The binder covered a surface of a bacterial DUF2442 domain-containing protein formed by a helix, a largely hydrophobic stretch of strand and the acidic loop that follows it. All structures and all reported gains and losses were computational estimates, with nothing measured.

Target sequence: MLASERLLEIKDKYGRKLHRIVPLELDEETLRLVLYLKDGTNLRITEQWLGETLERYSYYWLTSANELKVGWDNAPHHTQVVSFPHHKHIGKQSDVRPSQETSLEQVMLIVLADA

Starting minibinder, 81 residues: SRAERLLRRIRNIAKVIKGFAGPKVQKLIDEFLKKATKPKKAAKLGFKFVDDVKDNSTSETVISLANLIEDLTKELVDELQ

Predicted complex (target, then binder):
Amino acid sequence: MLASERLLEIKDKYGRKLHRIVPLELDEETLRLVLYLKDGTNLRITEQWLGETLERYSYYWLTSANELKVGWDNAPHHTQVVSFPHHKHIGKQSDVRPSQETSLEQVMLIVLADA
Amino acid sequence: SRAERLLRRIRNIAKVIKGFAGPKVQKLIDEFLKKATKPKKAAKLGFKFVDDVKDNSTSETVISLANLIEDLTKELVDELQ
Repeated sequence: MLASERLLEIKDKYGRKLHRIVPLELDEETLRLVLYLKDGTNLRITEQWLGETLERYSYYWLTSANELKVGWDNAPHHTQVVSFPHHKHIGKQSDVRPSQETSLEQVMLIVLADA
Repeated sequence: SRAERLLRRIRNIAKVIKGFAGPKVQKLIDEFLKKATKPKKAAKLGFKFVDDVKDNSTSETVISLANLIEDLTKELVDELQ
């Protein structure tokens, strides 16, 4: 998937539920953006695509003071986690847990739950 | 070539702005895309296009995408030297 197509898909799916969308990087295969949520939190998104495969992702949910709430990513550094390479950080980067959420769509169900 | 890849990236971002922009900015984009078909044309037109988009939008999304085009236009100018 092209990053430009992905950005438009995100706008179509979630735009009405967001305060604003701020793109930071948009290459053919790399998307970096910030979603500002109506509750004052933000979701920082990085995606790297290889064809139709999402090869790398990072979805970091931060408070209005940019403090970590939950960070989801698939960086292959945590081989002990049962969901490897997928994992999440709760409250701080040093906290590492298995993650049932492995897609932006699953993460958005969580971050928009009270919107 | 790298110049043609930069042109393709500039044009693709301009097309994406249309998804976030009102009619006035969409017209600016259409005119830019019609003229900026080669690297040298895009290098000549890119900075004014960005200024025109920013002057006609208050959308942080549109402004951020225009800033990406500005950065790529700078790279394209450097590449063509």

The binder's first helix reached from the target's helix, around Leu7 and Lys11, to target Leu26, Asp27 and Glu28. Its fourth helix lay along the target's strand from Arg20 to Glu25. Each round mutated the best design so far, termed the baseline. Residues below belong to the binder unless assigned to the target.

## Round 1

Leu7→His and Lys41→Glu changed residues without steady target contacts, while Leu65→Phe replaced a leucine resting on target Pro23. When these entered the starting design, predicted binding declined sharply. No reliable complex emerged, and the loss could not be assigned to any one mutation.

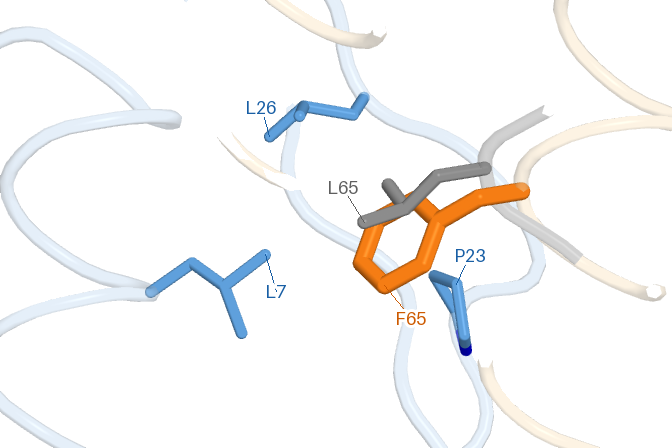
Leu65→Phe, with the old side chain gray, the new one orange, and target Leu7, Pro23 and Leu26 blue. Here and below, any dashes link polar atoms that lie close in one sampled model; the discussion ignores those that don't recur across predictions.

## Round 2

Asn12→Thr and Ser64→Ala altered residues that grazed the target, the first at Glu28 and the second at Val22 and Pro23; Lys27→Ala lay outside the interface. According to the prediction, the set made the binder better at holding the target, and it became the baseline. Thr12 now brushed target Ser4, and Ala64 kept serine's light contacts. Losing a hydroxyl beside nonpolar residues may have helped, although no mutation was isolated.

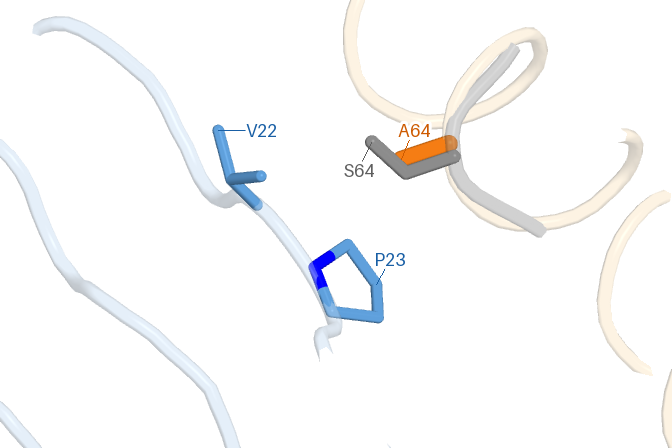
Ser64→Ala beside target Val22 and Pro23.

## Round 3

Arg9→Ser removed a salt bridge to target Asp27, Ile13→Met changed the residue against target Leu26, and Leu68→Arg replaced one against target Leu24 and Glu25. Modelled binding suffered badly, and the baseline stood. The variant could not be placed reliably, perhaps because a charged arginine disrupted packing along the strand.

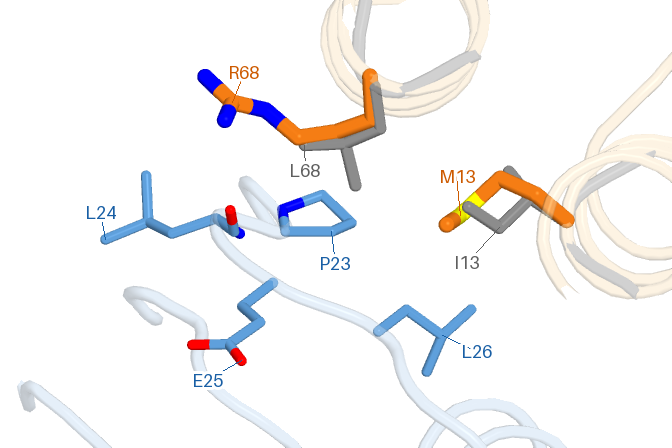
Leu68→Arg and Ile13→Met, overlaid on the earlier pose, with target Pro23 to Leu26.

## Round 4

Ile13→Met, at target Leu26, returned with Glu60→Tyr and Leu65→Trp. Glu60 had touched target Val22 and paired with target Arg20, while Leu65 had met target Pro23. The predicted outlook was strongly negative. No dependable pose remained, plausibly because a salt bridge was removed as two bulky rings arrived.

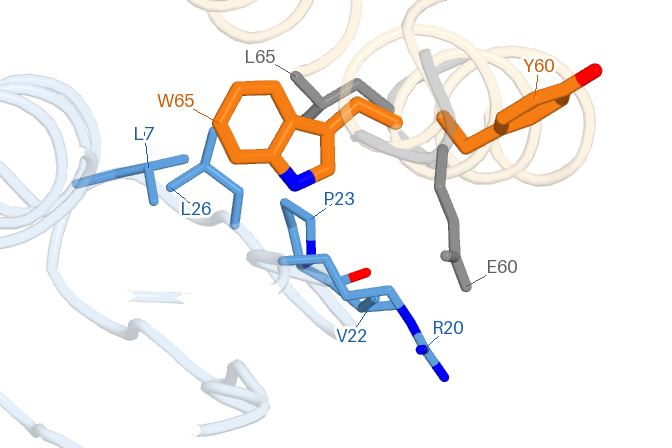
Glu60→Tyr and Leu65→Trp, overlaid on the earlier pose, near target Arg20, Val22 and Pro23.

## Round 5

Phe20→Ile removed a ring lying against target Leu7, Leu8 and Lys11, and Leu65→Phe added one at target Pro23. When the pair entered the baseline, computed binding fell steeply. The binding mode became uncertain; the shorter, branched isoleucine may have covered the target's helix poorly.

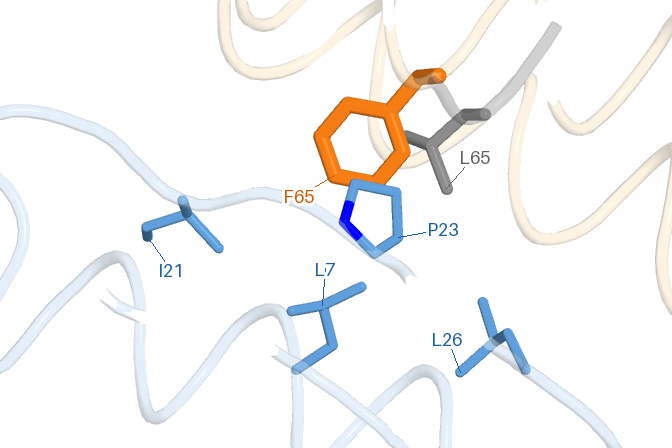
Leu65→Phe among target Leu7, Ile21, Pro23 and Leu26.

## Round 6

Arg9→Asn replaced the salt-bridge partner of target Asp27, Gly19→Val changed a residue whose backbone hydrogen-bonded to target Lys11, and Glu31→Asp lay off the interface. By prediction, the binder held the target better, and all three were kept. Asn9 still touched target Asp27, and Val19 packed against target Leu8 and Lys11. This added nonpolar contact may have outweighed the packing lost by Val16 on target Ser4 and Leu26, and by Phe20 on target Leu7.

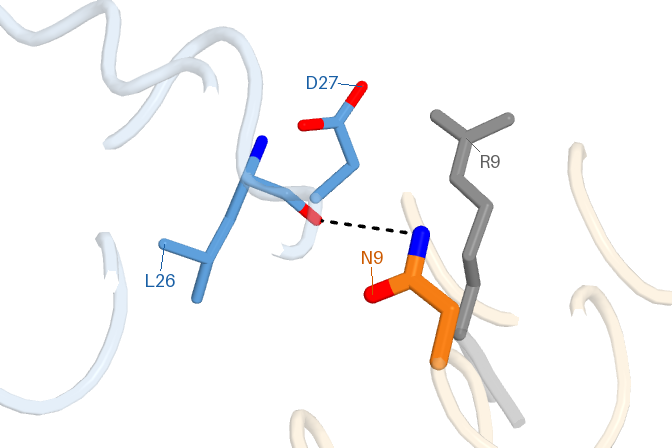
Arg9→Asn beside target Leu26 and Asp27.

## Round 7

Ile13→Leu reshaped the side chain at target Leu26. Thr61→Tyr replaced a residue that touched target Pro23 and hydrogen-bonded to the backbone of target Ile21. Predicted binding suffered heavily, leaving no convincing complex. Tyrosine's hydroxyl sits much farther out than threonine's and probably could not preserve that bond.

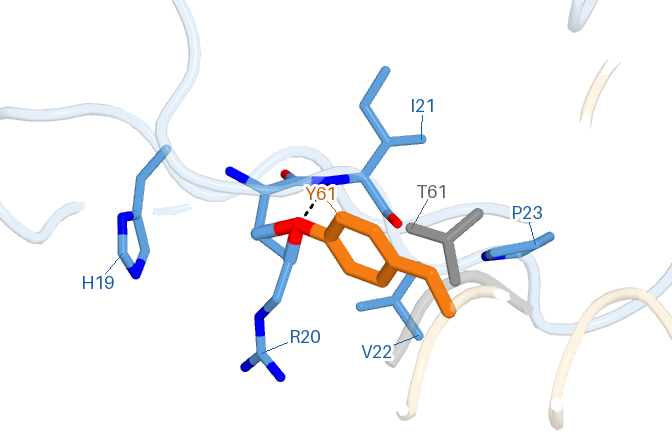
Thr61→Tyr along target His19 to Pro23.

## Round 8

Arg8→Val removed a salt bridge to target Glu28, Ala64→Phe enlarged a residue skimming target Val22 and Pro23, and Leu68→Ile altered one at target Leu24 and Glu25. The computed outlook was much poorer. No trustworthy pose was found, possibly because a ring could not fit so near the strand.

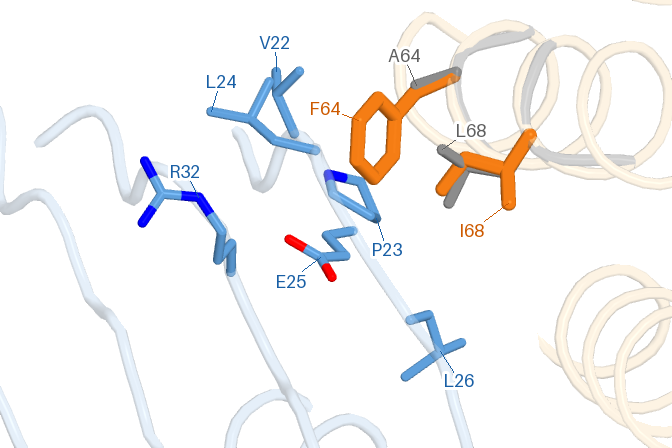
Ala64→Phe and Leu68→Ile, overlaid on the earlier pose, along target Val22 to Leu26.

## Round 9

Ile13→Tyr enlarged the residue on target Leu26, and Val16→Glu put a charge where valine lightly touched target Ser4, Leu7, Leu8 and Leu26. With both introduced, predicted binding dropped greatly, and the binder had no clear placement. Burying a carboxylate among leucines was a likely cost, as was crowding by tyrosine.

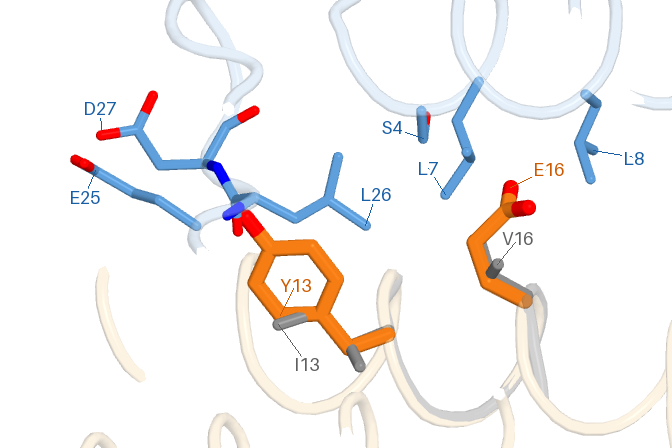
Ile13→Tyr and Val16→Glu, overlaid on the earlier pose, near target Leu7, Leu8 and Leu26.

## Round 10

Asn9→Arg, Ile13→Val and Val19→Glu changed residues contacting the target at Asp27, at Leu26, and at Leu8 and Lys11, respectively. The prediction made this binder far worse at holding the target. Arg9 regained its salt bridge, but Val13 scarcely reached target Leu26, and Glu19 retained only target Leu8. Arg8 also lost its bridge to target Glu28, and Leu68 its packing on target Leu24. Reduced hydrophobic contact may explain the decline.

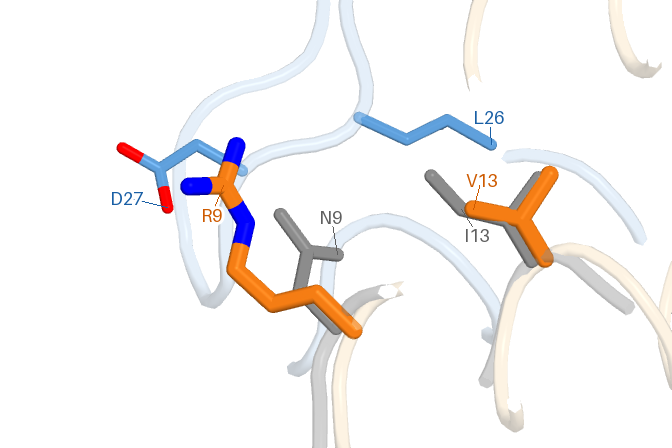
Asn9→Arg and Ile13→Val beside target Leu26 and Asp27.

## Round 11

Ile29→Val and Leu72→Val shortened two side chains that made no lasting target contact. Modelled binding improved, and the pair joined the baseline. Neither valine engaged the target, and Ile13 loosened from target Leu26, so the contacts did not explain the gain.

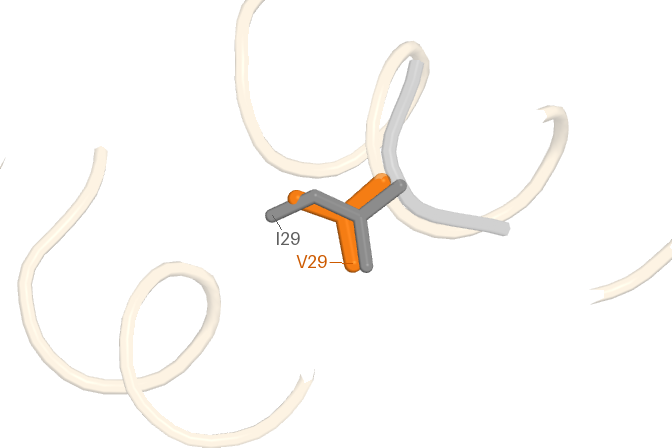
Ile29→Val, with no target residue close enough to draw.

## Round 12

Asn9→Arg, at target Asp27, was combined with Lys38→Asp and Val72→Leu, both outside the interface. The predicted outlook was markedly worse. Arg9 again formed its salt bridge, and the other two remained uninvolved. The contacts offered no reason for the loss, but an extra ion pair evidently did not guarantee a gain.

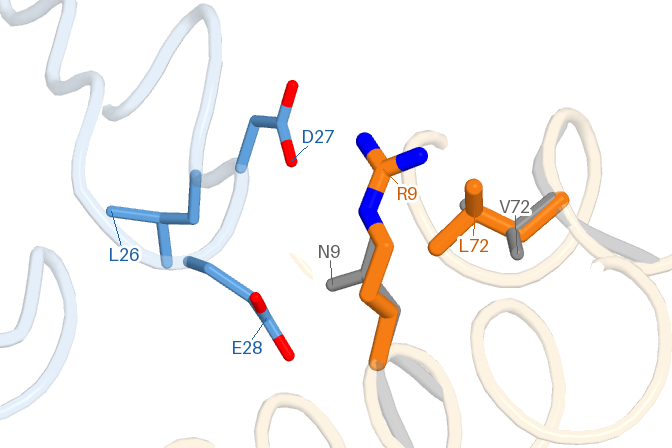
Asn9→Arg and Val72→Leu with target Leu26, Asp27 and Glu28.

## Round 13

Leu65→Arg and Leu68→Tyr replaced the leucines covering target Pro23, Leu24 and Glu25. On their introduction, computed binding declined severely, and no credible pose survived. A buried charge at position 65 or extra bulk at 68 could have lifted the helix off the strand.

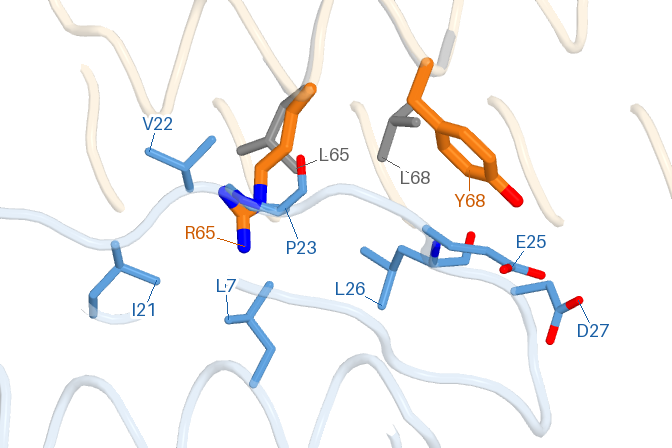
Leu68→Tyr and Leu65→Arg, overlaid on the earlier pose, near target Leu7, Pro23 and Glu25.

## Round 14

Ile13→Gln and Ala64→Ile changed light contacts with the target, at Leu26 and at Val22 and Pro23; Phe20→Tyr modified the ring against target Lys11. According to the prediction, the binder's hold became far weaker. Its position was unresolved, with added polarity at 13 and 20 and crowding at 64 all possible causes.

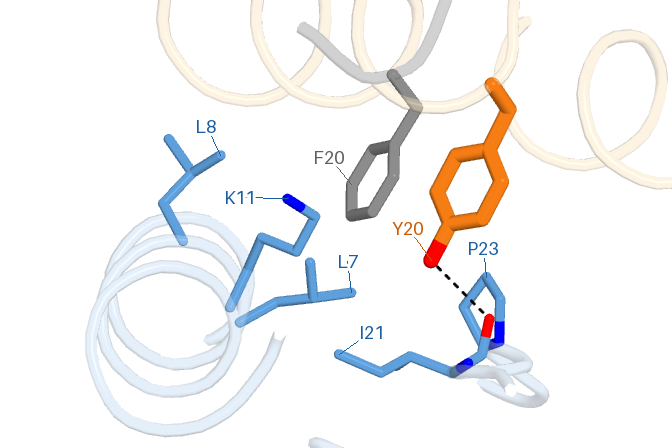
Phe20→Tyr near target Leu7, Leu8, Lys11 and Ile21.

## Round 15

Thr12→Leu altered a residue grazing target Ser4, and Phe20→Asp replaced the ring on target Lys11. Expected binding suffered greatly, with no well-defined complex. Any attraction between aspartate and lysine probably could not replace the lost aromatic surface.

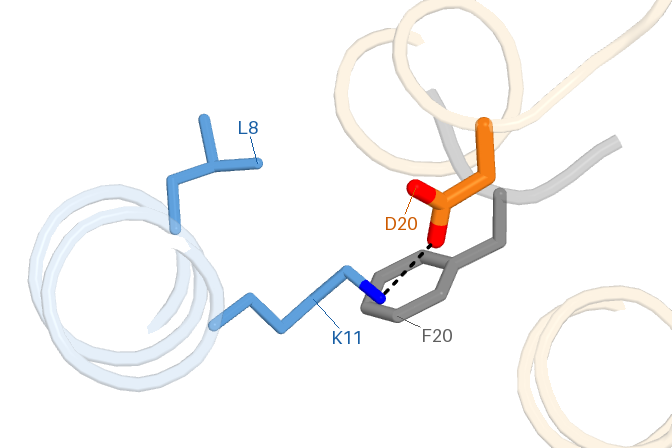
Phe20→Asp beside target Leu8 and Lys11.

## Round 16

Thr61→Trp replaced the hydrogen-bond partner of target Ile21, and Ala64→Ile enlarged the residue beside target Val22 and Pro23. The modelled outlook was strongly unfavorable. No reliable arrangement appeared, suggesting, with rounds 7 and 8, that these positions had little spare room.

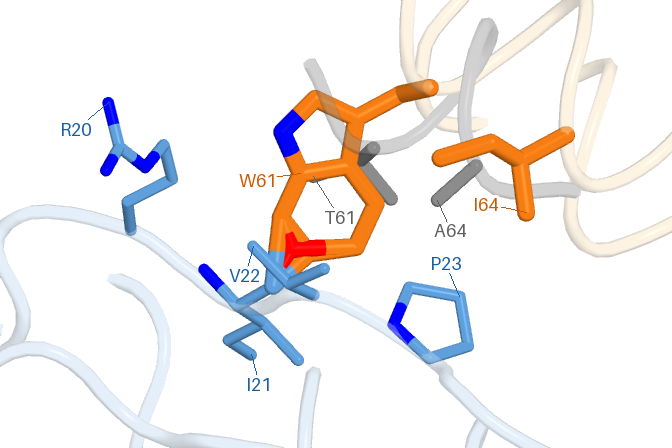
Thr61→Trp and Ala64→Ile along target Arg20 to Pro23.

## Round 17

Asn9→Phe, Val19→Trp and Leu68→Tyr placed rings where the binder had touched the target at Asp27, at Leu8 and Lys11, and at Leu24 and Glu25. When they entered the baseline, predicted binding fell drastically. The complex was poorly defined, perhaps because the rings prevented both helices from seating together.

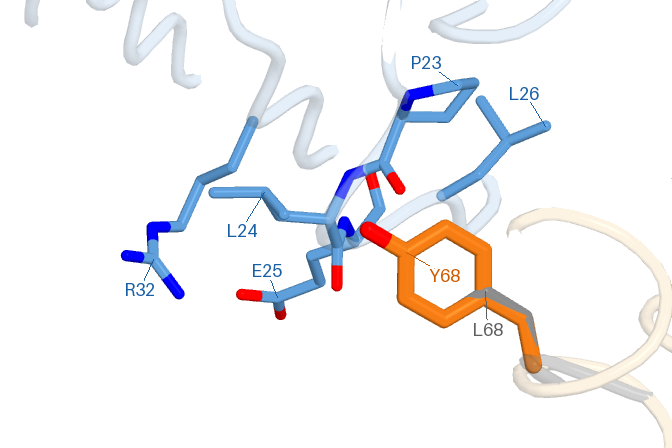
Leu68→Tyr, overlaid on the earlier pose, with target Pro23 to Leu26 and Arg32.

## Round 18

Ile17→Met changed a residue without steady target contact, and Leu65→Phe again replaced the leucine on target Pro23. The binder was predicted to hold the target better, and both were retained. Phe65 spanned target Pro23 and Leu7. Ile13 regained its packing on target Leu26, and Val16 settled against target Leu7 and Leu26, although Thr61 lost its packing on target Pro23. The ring plausibly filled space between the target's helix and strand. Its poor showing in rounds 1 and 5 may have reflected its companions there, or a need for Met17.

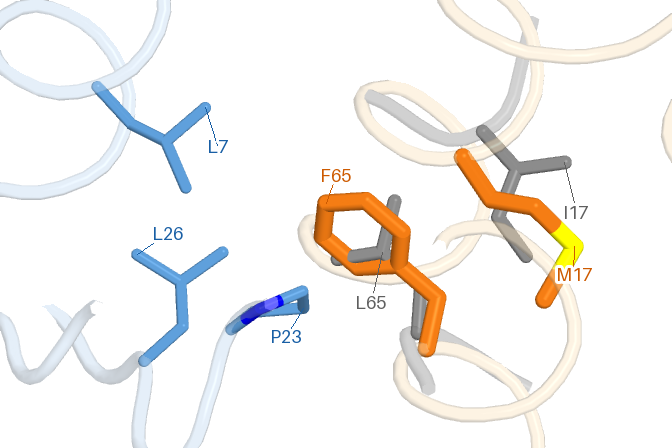
Leu65→Phe and Ile17→Met with target Leu7, Pro23 and Leu26.

## The final design

Round 18 gave the best design overall, with a confidently modelled interface and predicted binding far better than at the start. It carried the mutations of rounds 2, 6, 11 and 18.

Final sequence: SRAERLLRNIRTIAKVMKVFAGPKVQALVDDFLKKATKPKKAAKLGFKFVDDVKDNSTSETVIAFANLIEDVTKELVDELQ

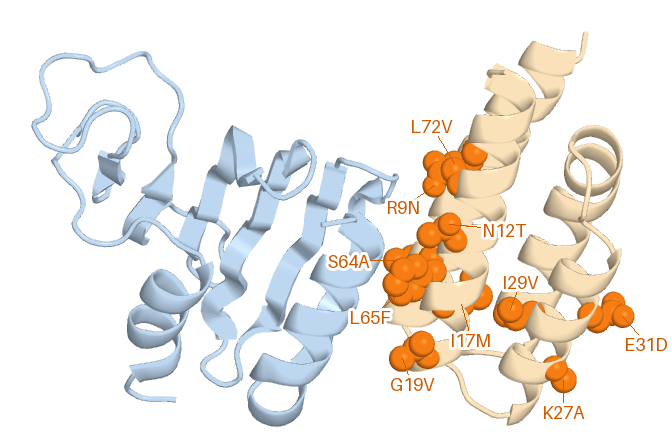
The final complex, with the target pale blue, the binder pale orange and side chains differing from the start as orange spheres.

The predictions favored a hydrophobic center with polar edges, although mutations always came in groups and individual preferences remain inferences. On the first helix, they favored aliphatic Ile13, Val16 and Val19 over target Leu26, Leu7 and Leu8, and aromatic Phe20 against target Leu7, Lys11 and Ile21. On the fourth, they favored Thr61 bonded to the backbone of target Ile21, a small Ala64 on target Pro23, Phe65 (in the company of Met17) bridging helix and strand, and Leu68 along target Pro23 to Glu25. At the edges, Arg8 and Glu60 paired with target Glu28 and Arg20, while neutral Asn9 sufficed at target Asp27. The disfavored variants included those that put charges at 16, 19, 20, 65 or 68, enlarged 61 or 64, or replaced Ile13, Phe20 or Leu68, even with similar residues.